Designing a nanobody against a pyridine nucleotide-disulfide oxidoreductase

The target, a pyridine nucleotide-disulfide oxidoreductase from Actinomycetes, or possibly one domain of it: MMIDEALVRELLEAPRDDTALILLEGRAQVVERAALDSDRYRGAAVVLSRGDLVDRLGTPTPSPEDLTRLAATLRDTVAKLGA

The starting nanobody: QVQLVESGGGLVQAGGSLRLSCAASGRIPYYYALGWYRQAPGKQRELVAAITNGGATEYGDFVKGRFTISRGNAKNTVYLQMNSLSVEDTAVYYCAAVKVLDILLGDGANSPSTYWGQGTQVTVSS

In silico complex, binder last:
Amino acid sequence: MMIDEALVRELLEAPRDDTALILLEGRAQVVERAALDSDRYRGAAVVLSRGDLVDRLGTPTPSPEDLTRLAATLRDTVAKLGA
Amino acid sequence: QVQLVESGGGLVQAGGSLRLSCAASGRIPYYYALGWYRQAPGKQRELVAAITNGGATEYGDFVKGRFTISRGNAKNTVYLQMNSLSVEDTAVYYCAAVKVLDILLGDGANSPSTYWGQGTQVTVSS
Repeated sequence: MMIDEALVRELLEAPRDDTALILLEGRAQVVERAALDSDRYRGAAVVLSRGDLVDRLGTPTPSPEDLTRLAATLRDTVAKLGA
Repeated sequence: QVQLVESGGGLVQAGGSLRLSCAASGRIPYYYALGWYRQAPGKQRELVAAITNGGATEYGDFVKGRFTISRGNAKNTVYLQMNSLSVEDTAVYYCAAVKVLDILLGDGANSPSTYWGQGTQVTVSS
């Protein structure tokens, strides 16, 4: 399971603020809020929403350097969450 | 709007068990976890356990398998089963609603987005 720049960009480019970055079975993915209620995502850890990410960054369009740093930070910290 | 009410604290002998409960009310966003932090006198609040909306769990390193967090049927209640208690577990235990990312970053106790209960005292005697 790896969070990389492409996945973080996918979250930022999602059309809705309630789109989520989740962890499930050691894998990270971007999932629509409505889909999270299905059995497919039972046990998922919702890490953050697009809206929360944009609020933390202060912009929906971070620099490439900020995106790289964010992806690395998320990847390193996510190993602590047991799921 | 969010309210958290703890119960179940008290005095217990070392080696004993307690079960803490927390009832949450109000709207809690889906990217929050419910859980427990503790604070002993002169110490910082530290994560004990958290459980996400989807059921994923996280524990503080000191727990070492002794505590188990779970959700009630209605998902607005969380429980902390604490076994094999020692004097070092003596603290005020706070129910909390915390952004999952803040837990991952180690910022949950200091984040302005965290909601706190009033706390319940757990005292472990030798």

Residues are numbered sequentially along each chain, not by an antibody scheme. All structures and outcomes here are computed predictions, not laboratory measurements.

The site spans a target strand from Ala45 to Ser49 and the surrounding helices and loops. Initially, the binder's CDR1 lies against target Asp18, Arg33, Leu36, Val46 and their neighbours, while CDR2 meets target Ala83. CDR3 covers target Val47 and Leu48, forms salt bridges with Asp52 and Arg56, and reaches Thr77, Val78 and Leu81. Each variant is compared with the working design, the best obtained so far.

1. When E58A is introduced into the starting nanobody, predicted binding improves greatly. Binder Glu58, in CDR2, only grazes target Lys80, Leu81 and Gly82, and alanine also makes little contact. Elsewhere, binder Val100 gains contact with target Leu81, and binder Leu105 with target Arg56 and Thr73. Removing a poorly paired carboxylate may let the binder settle closer. The change is carried forward.

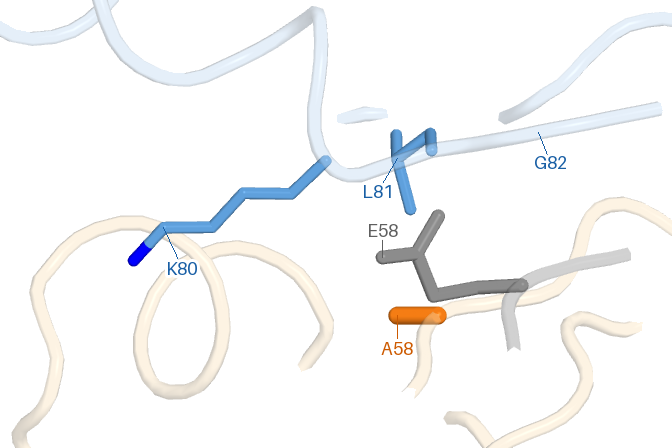
E58A, with the old side chain in gray, the new one in orange, and target Lys80, Leu81 and Gly82 in blue. Throughout, dashed lines are the polar contacts of just the one model drawn; some don't hold up in repeat predictions, and the text doesn't count them.

2. With L104V, the binder is expected to fall far short of the working design. In CDR3, valine still meets target Thr77, Val78 and Leu81 and adds a backbone hydrogen bond to Thr77, while binder Val100 picks up target Val46. These contacts do not explain the loss, though a shorter, beta-branched side chain may fit less snugly. Leucine stays.

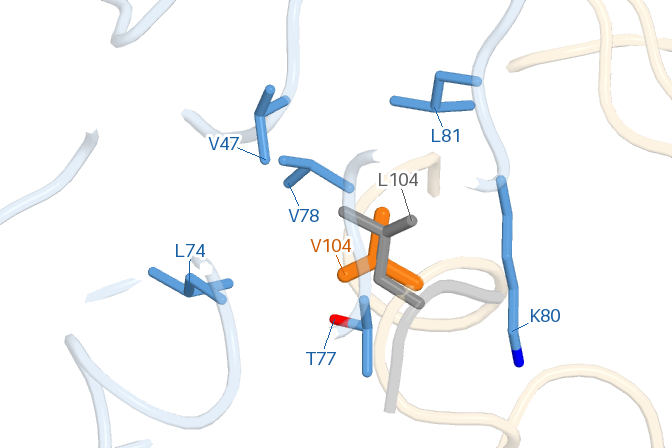
L104V beside target Thr77, Val78 and Leu81.

3. The Y30F variant is predicted to associate with the target more readily than the working design. This CDR1 ring keeps its place against target Asp18, Ala20, Arg33, Leu36 and Val46, giving up only a hydrogen bond to the Asp18 backbone. That bond perhaps fails to repay the cost of taking the hydroxyl out of water. Y30F joins E58A in the working design.

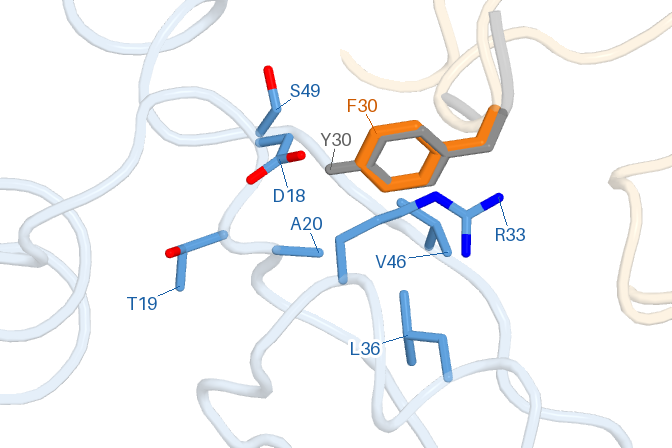
Y30F among target Asp18, Ala20, Arg33, Leu36 and Val46.

4. Under L105I, the modelled interface becomes weaker. Binder Leu105, in CDR3, rests against target Arg56 and Thr73, which isoleucine only brushes, and the salt bridge from binder Asp107 to target Arg56 disappears. Branching nearer the backbone seems to spoil the fit, and leucine is retained.

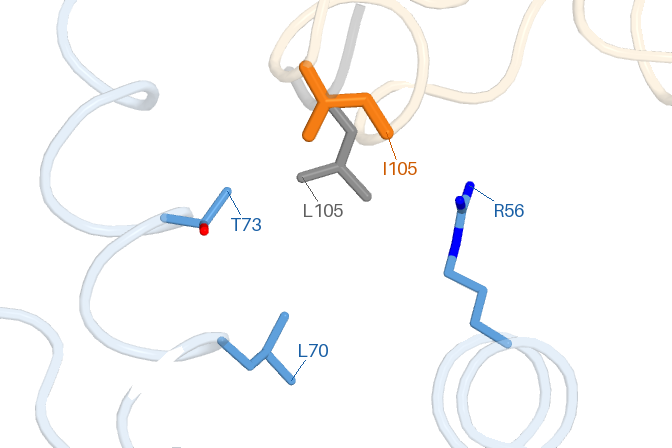
L105I near target Arg56, Leu70 and Thr73.

5. L101E yields what is predicted to be a far poorer binder. Binder Leu101, in CDR3, makes a backbone-to-backbone hydrogen bond with target Val47 and lies against Leu48, Asp52 and Arg56. The glutamate variant cannot be placed reliably, so its contacts are unknown, but a carboxylate is plausibly unwelcome between a leucine and an aspartate. The change is dropped.

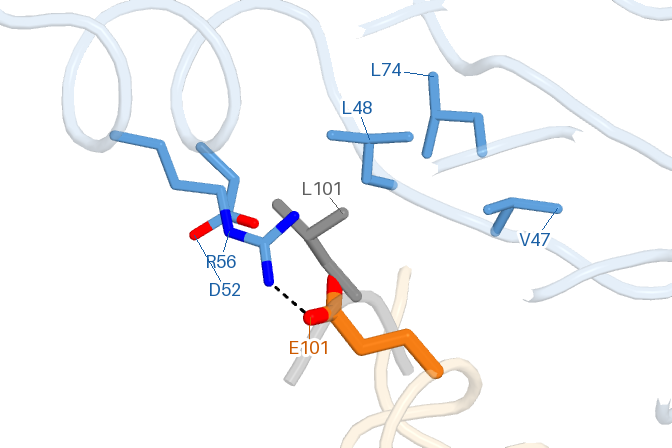
L101E with target Val47, Leu48, Asp52 and Arg56.

6. When L105K is introduced, predicted binding weakens sharply. Lysine replaces leucine's packing against target Arg56 and Thr73 with a positive charge near that arginine, suggesting repulsion. Binder Thr57 and Leu101 also lose their backbone hydrogen bonds to target Gly82 and Val47. New contacts from binder Thr52 to target Ala44 and Ala45 apparently cannot compensate, and leucine remains.

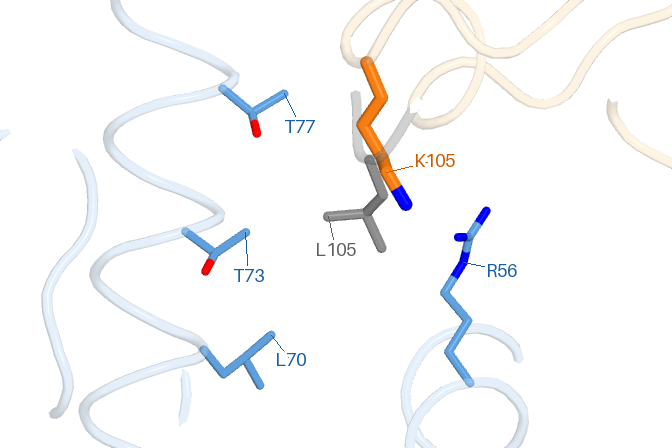
L105K beside target Arg56, Leu70, Thr73 and Thr77.

7. With G54I, the binder is expected to underperform the working design by a wide margin. Binder Gly54, in CDR2, skims target Gly43 and Ala44, and no dependable arrangement emerges with isoleucine. There may be no room for the side chain, or the loop may need a backbone shape that glycine allows. Glycine is kept.

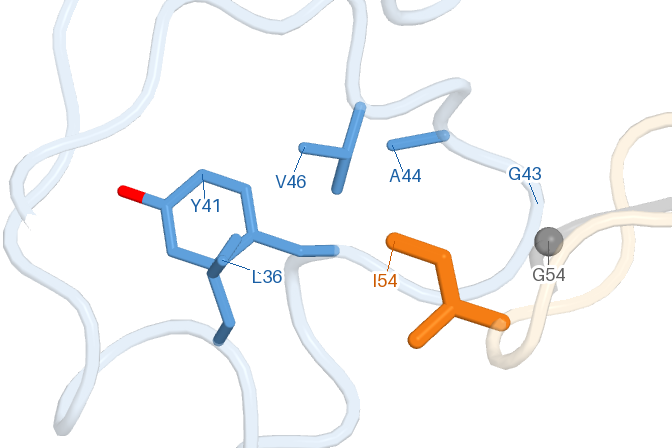
G54I near target Tyr41, Gly43 and Ala44.

8. The F30W variant is predicted to associate far less readily than the working design. Tryptophan keeps all of phenylalanine's partners and adds target Ser49, which binder Tyr31 no longer touches. The larger ring may crowd its neighbour, a reminder that wider contact need not mean better fit. The variant is set aside.

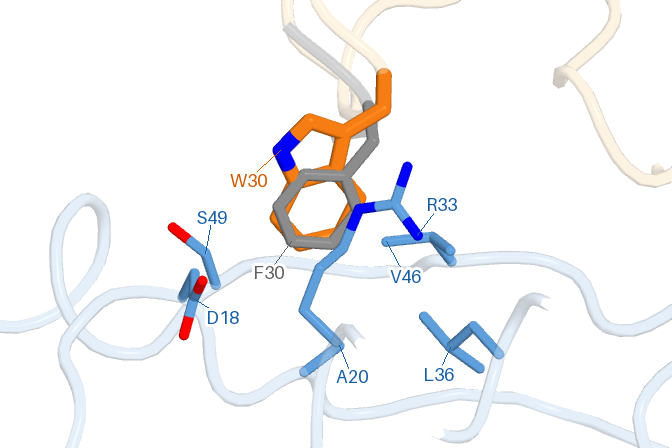
F30W among target Arg33, Leu36, Val46 and Ser49.

9. Under F30L, the computed interface becomes much weaker. Leucine holds target Arg33 and Val46 but loses Asp18, Ala20 and Leu36, and binder Leu105 parts from target Thr73. Hydrophobicity alone appears insufficient without the reach and flat face of the ring, so phenylalanine stays.

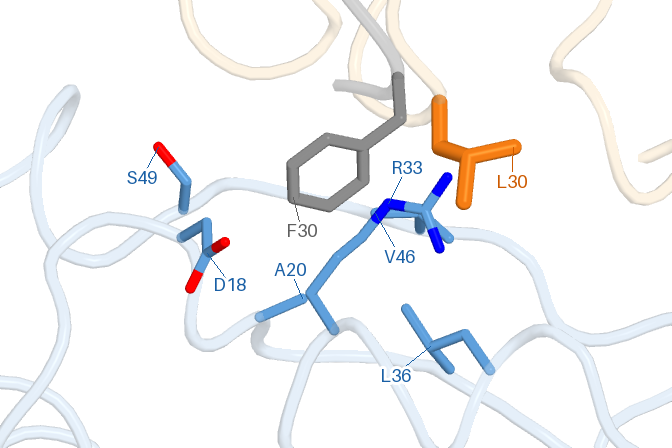
F30L with target Asp18, Ala20, Arg33, Leu36 and Val46.

10. L104G makes a far poorer binder in the prediction. Glycine forms a backbone hydrogen bond to target Lys80 but abandons Thr77, Val78 and Leu81. Binder Thr57 also loses its bond to target Gly82, and binder Leu101 and Leu105 each shed contact. The leucine probably anchors this side of the interface, and it is retained.

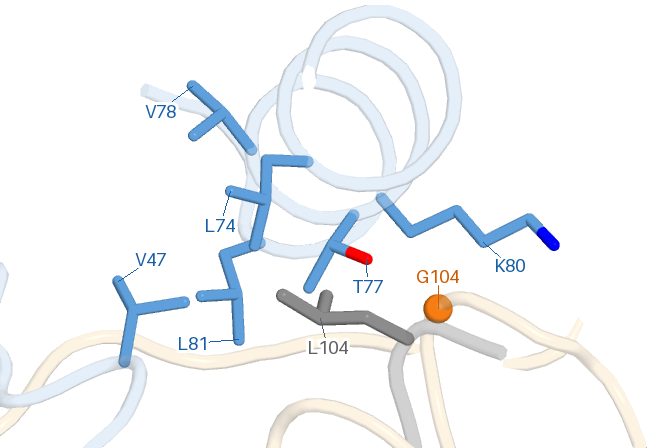
L104G beside target Thr77, Val78, Lys80 and Leu81.

11. When A58D is introduced, predicted binding is greatly weakened. Aspartate sits against target Lys80, which alanine hardly reaches, and binder Ala56 gains target Leu81. No salt bridge forms with the lysine, however. Since glutamate also fares poorly here, an acid may lose hydration without gaining a proper partner. Alanine remains.

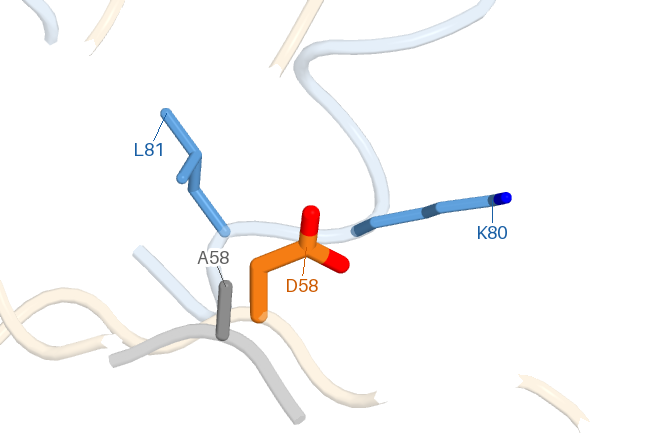
A58D next to target Lys80 and Leu81.

12. With Y32Q, the binder is expected to trail far behind the working design. Neither side chain at this CDR1 position touches the target steadily. Yet binder Phe30 loses target Asp18 and Ala20, while binder Tyr31 leaves target Asp52 for Asp18, Ala20 and Val46. Binder Tyr32 therefore seems to hold the loop in shape, and it is kept.

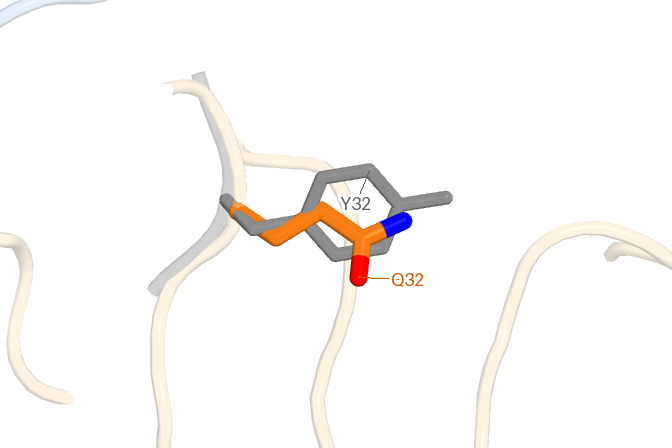
Y32Q, with no target residue close enough to be drawn.

13. The Y31E variant is predicted to associate about as readily as the working design. Tyrosine's contacts with target Ser49 and Asp52 give way to a negative charge near Asp52. The exchange looks unfavorable, so the tie suggests that the ring contributes little and that glutamate can perhaps turn toward water. The change is not adopted.

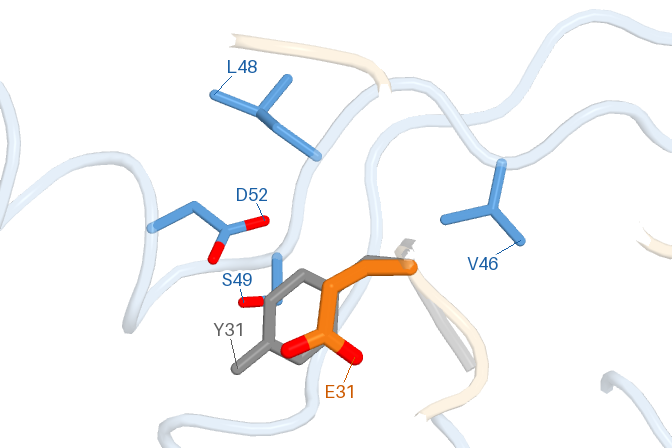
Y31E beside target Ser49 and Asp52.

14. Under F30D, the modelled interface becomes far weaker. Aspartate forms a salt bridge with target Arg33 and still touches Val46, but loses Asp18, Ala20 and Leu36. The charge pair seems a poor substitute for the ring's broad packing, and the working design stands.

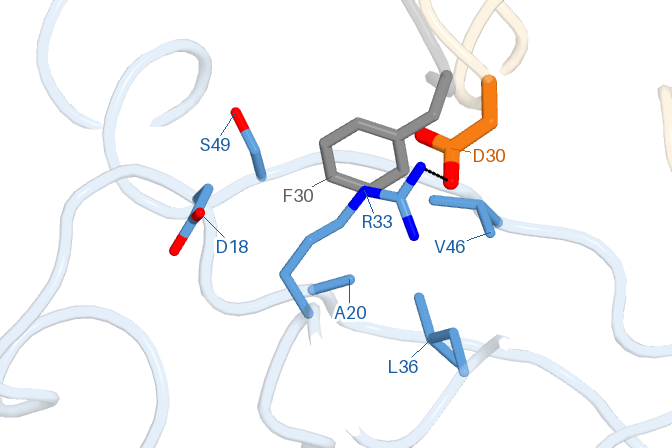
F30D among target Asp18, Arg33, Leu36 and Val46.

15. F30E gives a binder predicted to be much poorer than the working design. The longer acid lies against target Arg33 and Val46 and pairs with the arginine, yet misses the ring's other partners. Binder Leu101 and Leu105 also lose target Asp52 and Thr73, respectively. Extra length apparently does not rescue an acid here, and phenylalanine is retained.

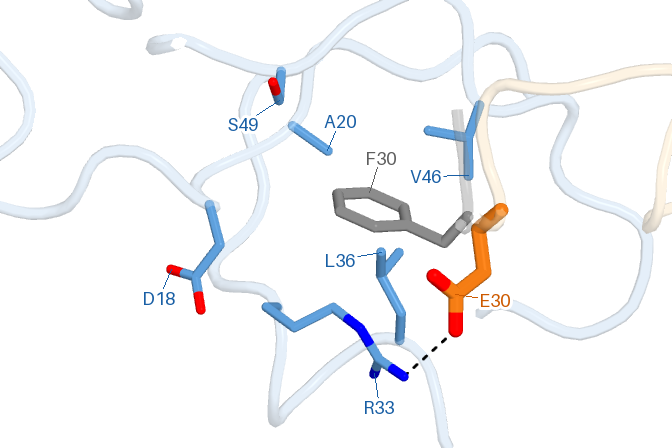
F30E with target Asp18, Arg33, Leu36 and Val46.

16. When Y31N is introduced, predicted binding improves. Asparagine trades tyrosine's packing against target Ser49 and Asp52 for a hydrogen bond to Asp52. Binder Lys99 gains a salt bridge with target Asp55, although binder Phe30 loses target Ala20. A small, neutral hydrogen-bond donor plausibly suits this acidic patch better than a ring or an acid. The change is carried forward.

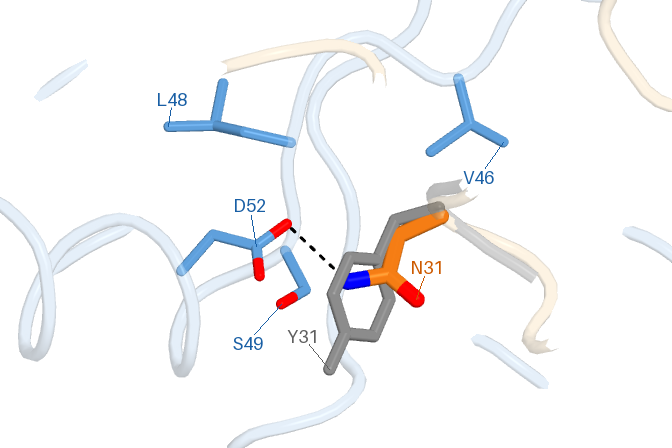
Y31N beside target Ser49 and Asp52.

17. With L104T, the binder is expected to underperform the working design. Leucine now contacts target Thr77, Val78, Lys80 and Leu81. Threonine keeps packing only with Leu81, and its backbone hydrogen bond goes to Thr77 instead of Lys80. Binder Leu105 also loses target Leu70. Like valine and glycine, threonine seems too small for this surface, so leucine stays.

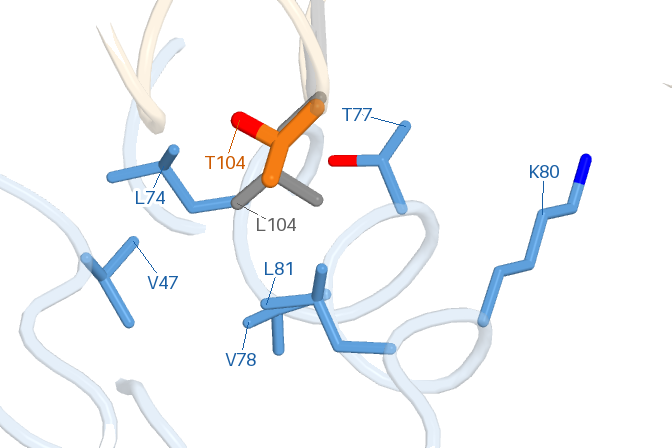
L104T near target Thr77, Val78, Lys80 and Leu81.

18. The L101I variant is predicted to associate about as readily as the working design. Isoleucine preserves the backbone bond to target Val47 and the contacts with Leu48 and Asp52. It loses target Arg56, and binder Leu105 loses target Leu70, at little apparent cost. Either hydrophobic shape seems acceptable, and the working design is unchanged.

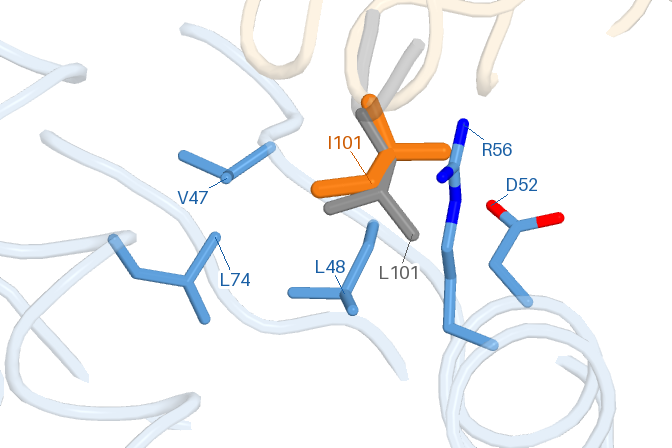
L101I with target Val47, Leu48, Asp52 and Arg56.

The best design is Y30F+Y31N+E58A, which has a confidently modelled interface and is predicted to bind far better than the starting nanobody.

Its sequence: QVQLVESGGGLVQAGGSLRLSCAASGRIPFNYALGWYRQAPGKQRELVAAITNGGATAYGDFVKGRFTISRGNAKNTVYLQMNSLSVEDTAVYYCAAVKVLDILLGDGANSPSTYWGQGTQVTVSS

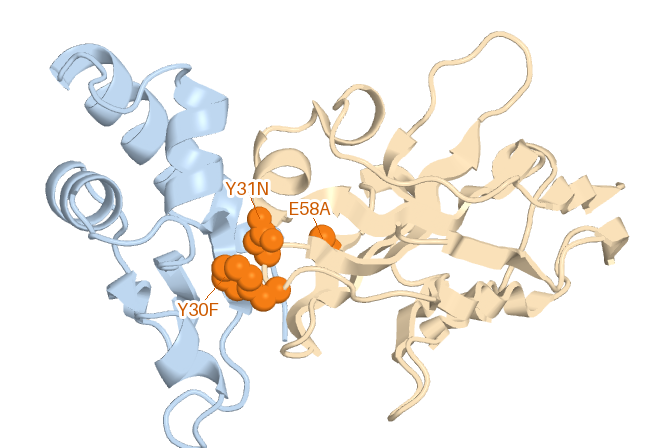
The final complex, with the target in pale blue, the binder in pale orange, and the side chains that differ from the start as orange spheres.

Against this target, the predictions favor closely fitted hydrophobic side chains supported by polar contacts. In CDR1, they prefer phenylalanine at position 30, against target Arg33, Leu36 and Val46, and asparagine at 31, bonded to target Asp52. In CDR3, Val100 and a leucine or isoleucine at 101 cover the target strand, while leucines at 104 and 105 meet the helical surface. Binder Lys99 pairs with target Asp52 and Asp55, and binder Asp102 and Asp107 with target Arg56. Backbone hydrogen bonds join binder Thr57 and Leu101 to target Gly82 and Val47.

The predictions disfavor acids at binder positions 30, 58 and 101, tryptophan or leucine at 30, smaller residues at 104, and lysine or isoleucine at 105. They also favor keeping binder Tyr32 and Gly54, even though these make little or no direct contact with the target.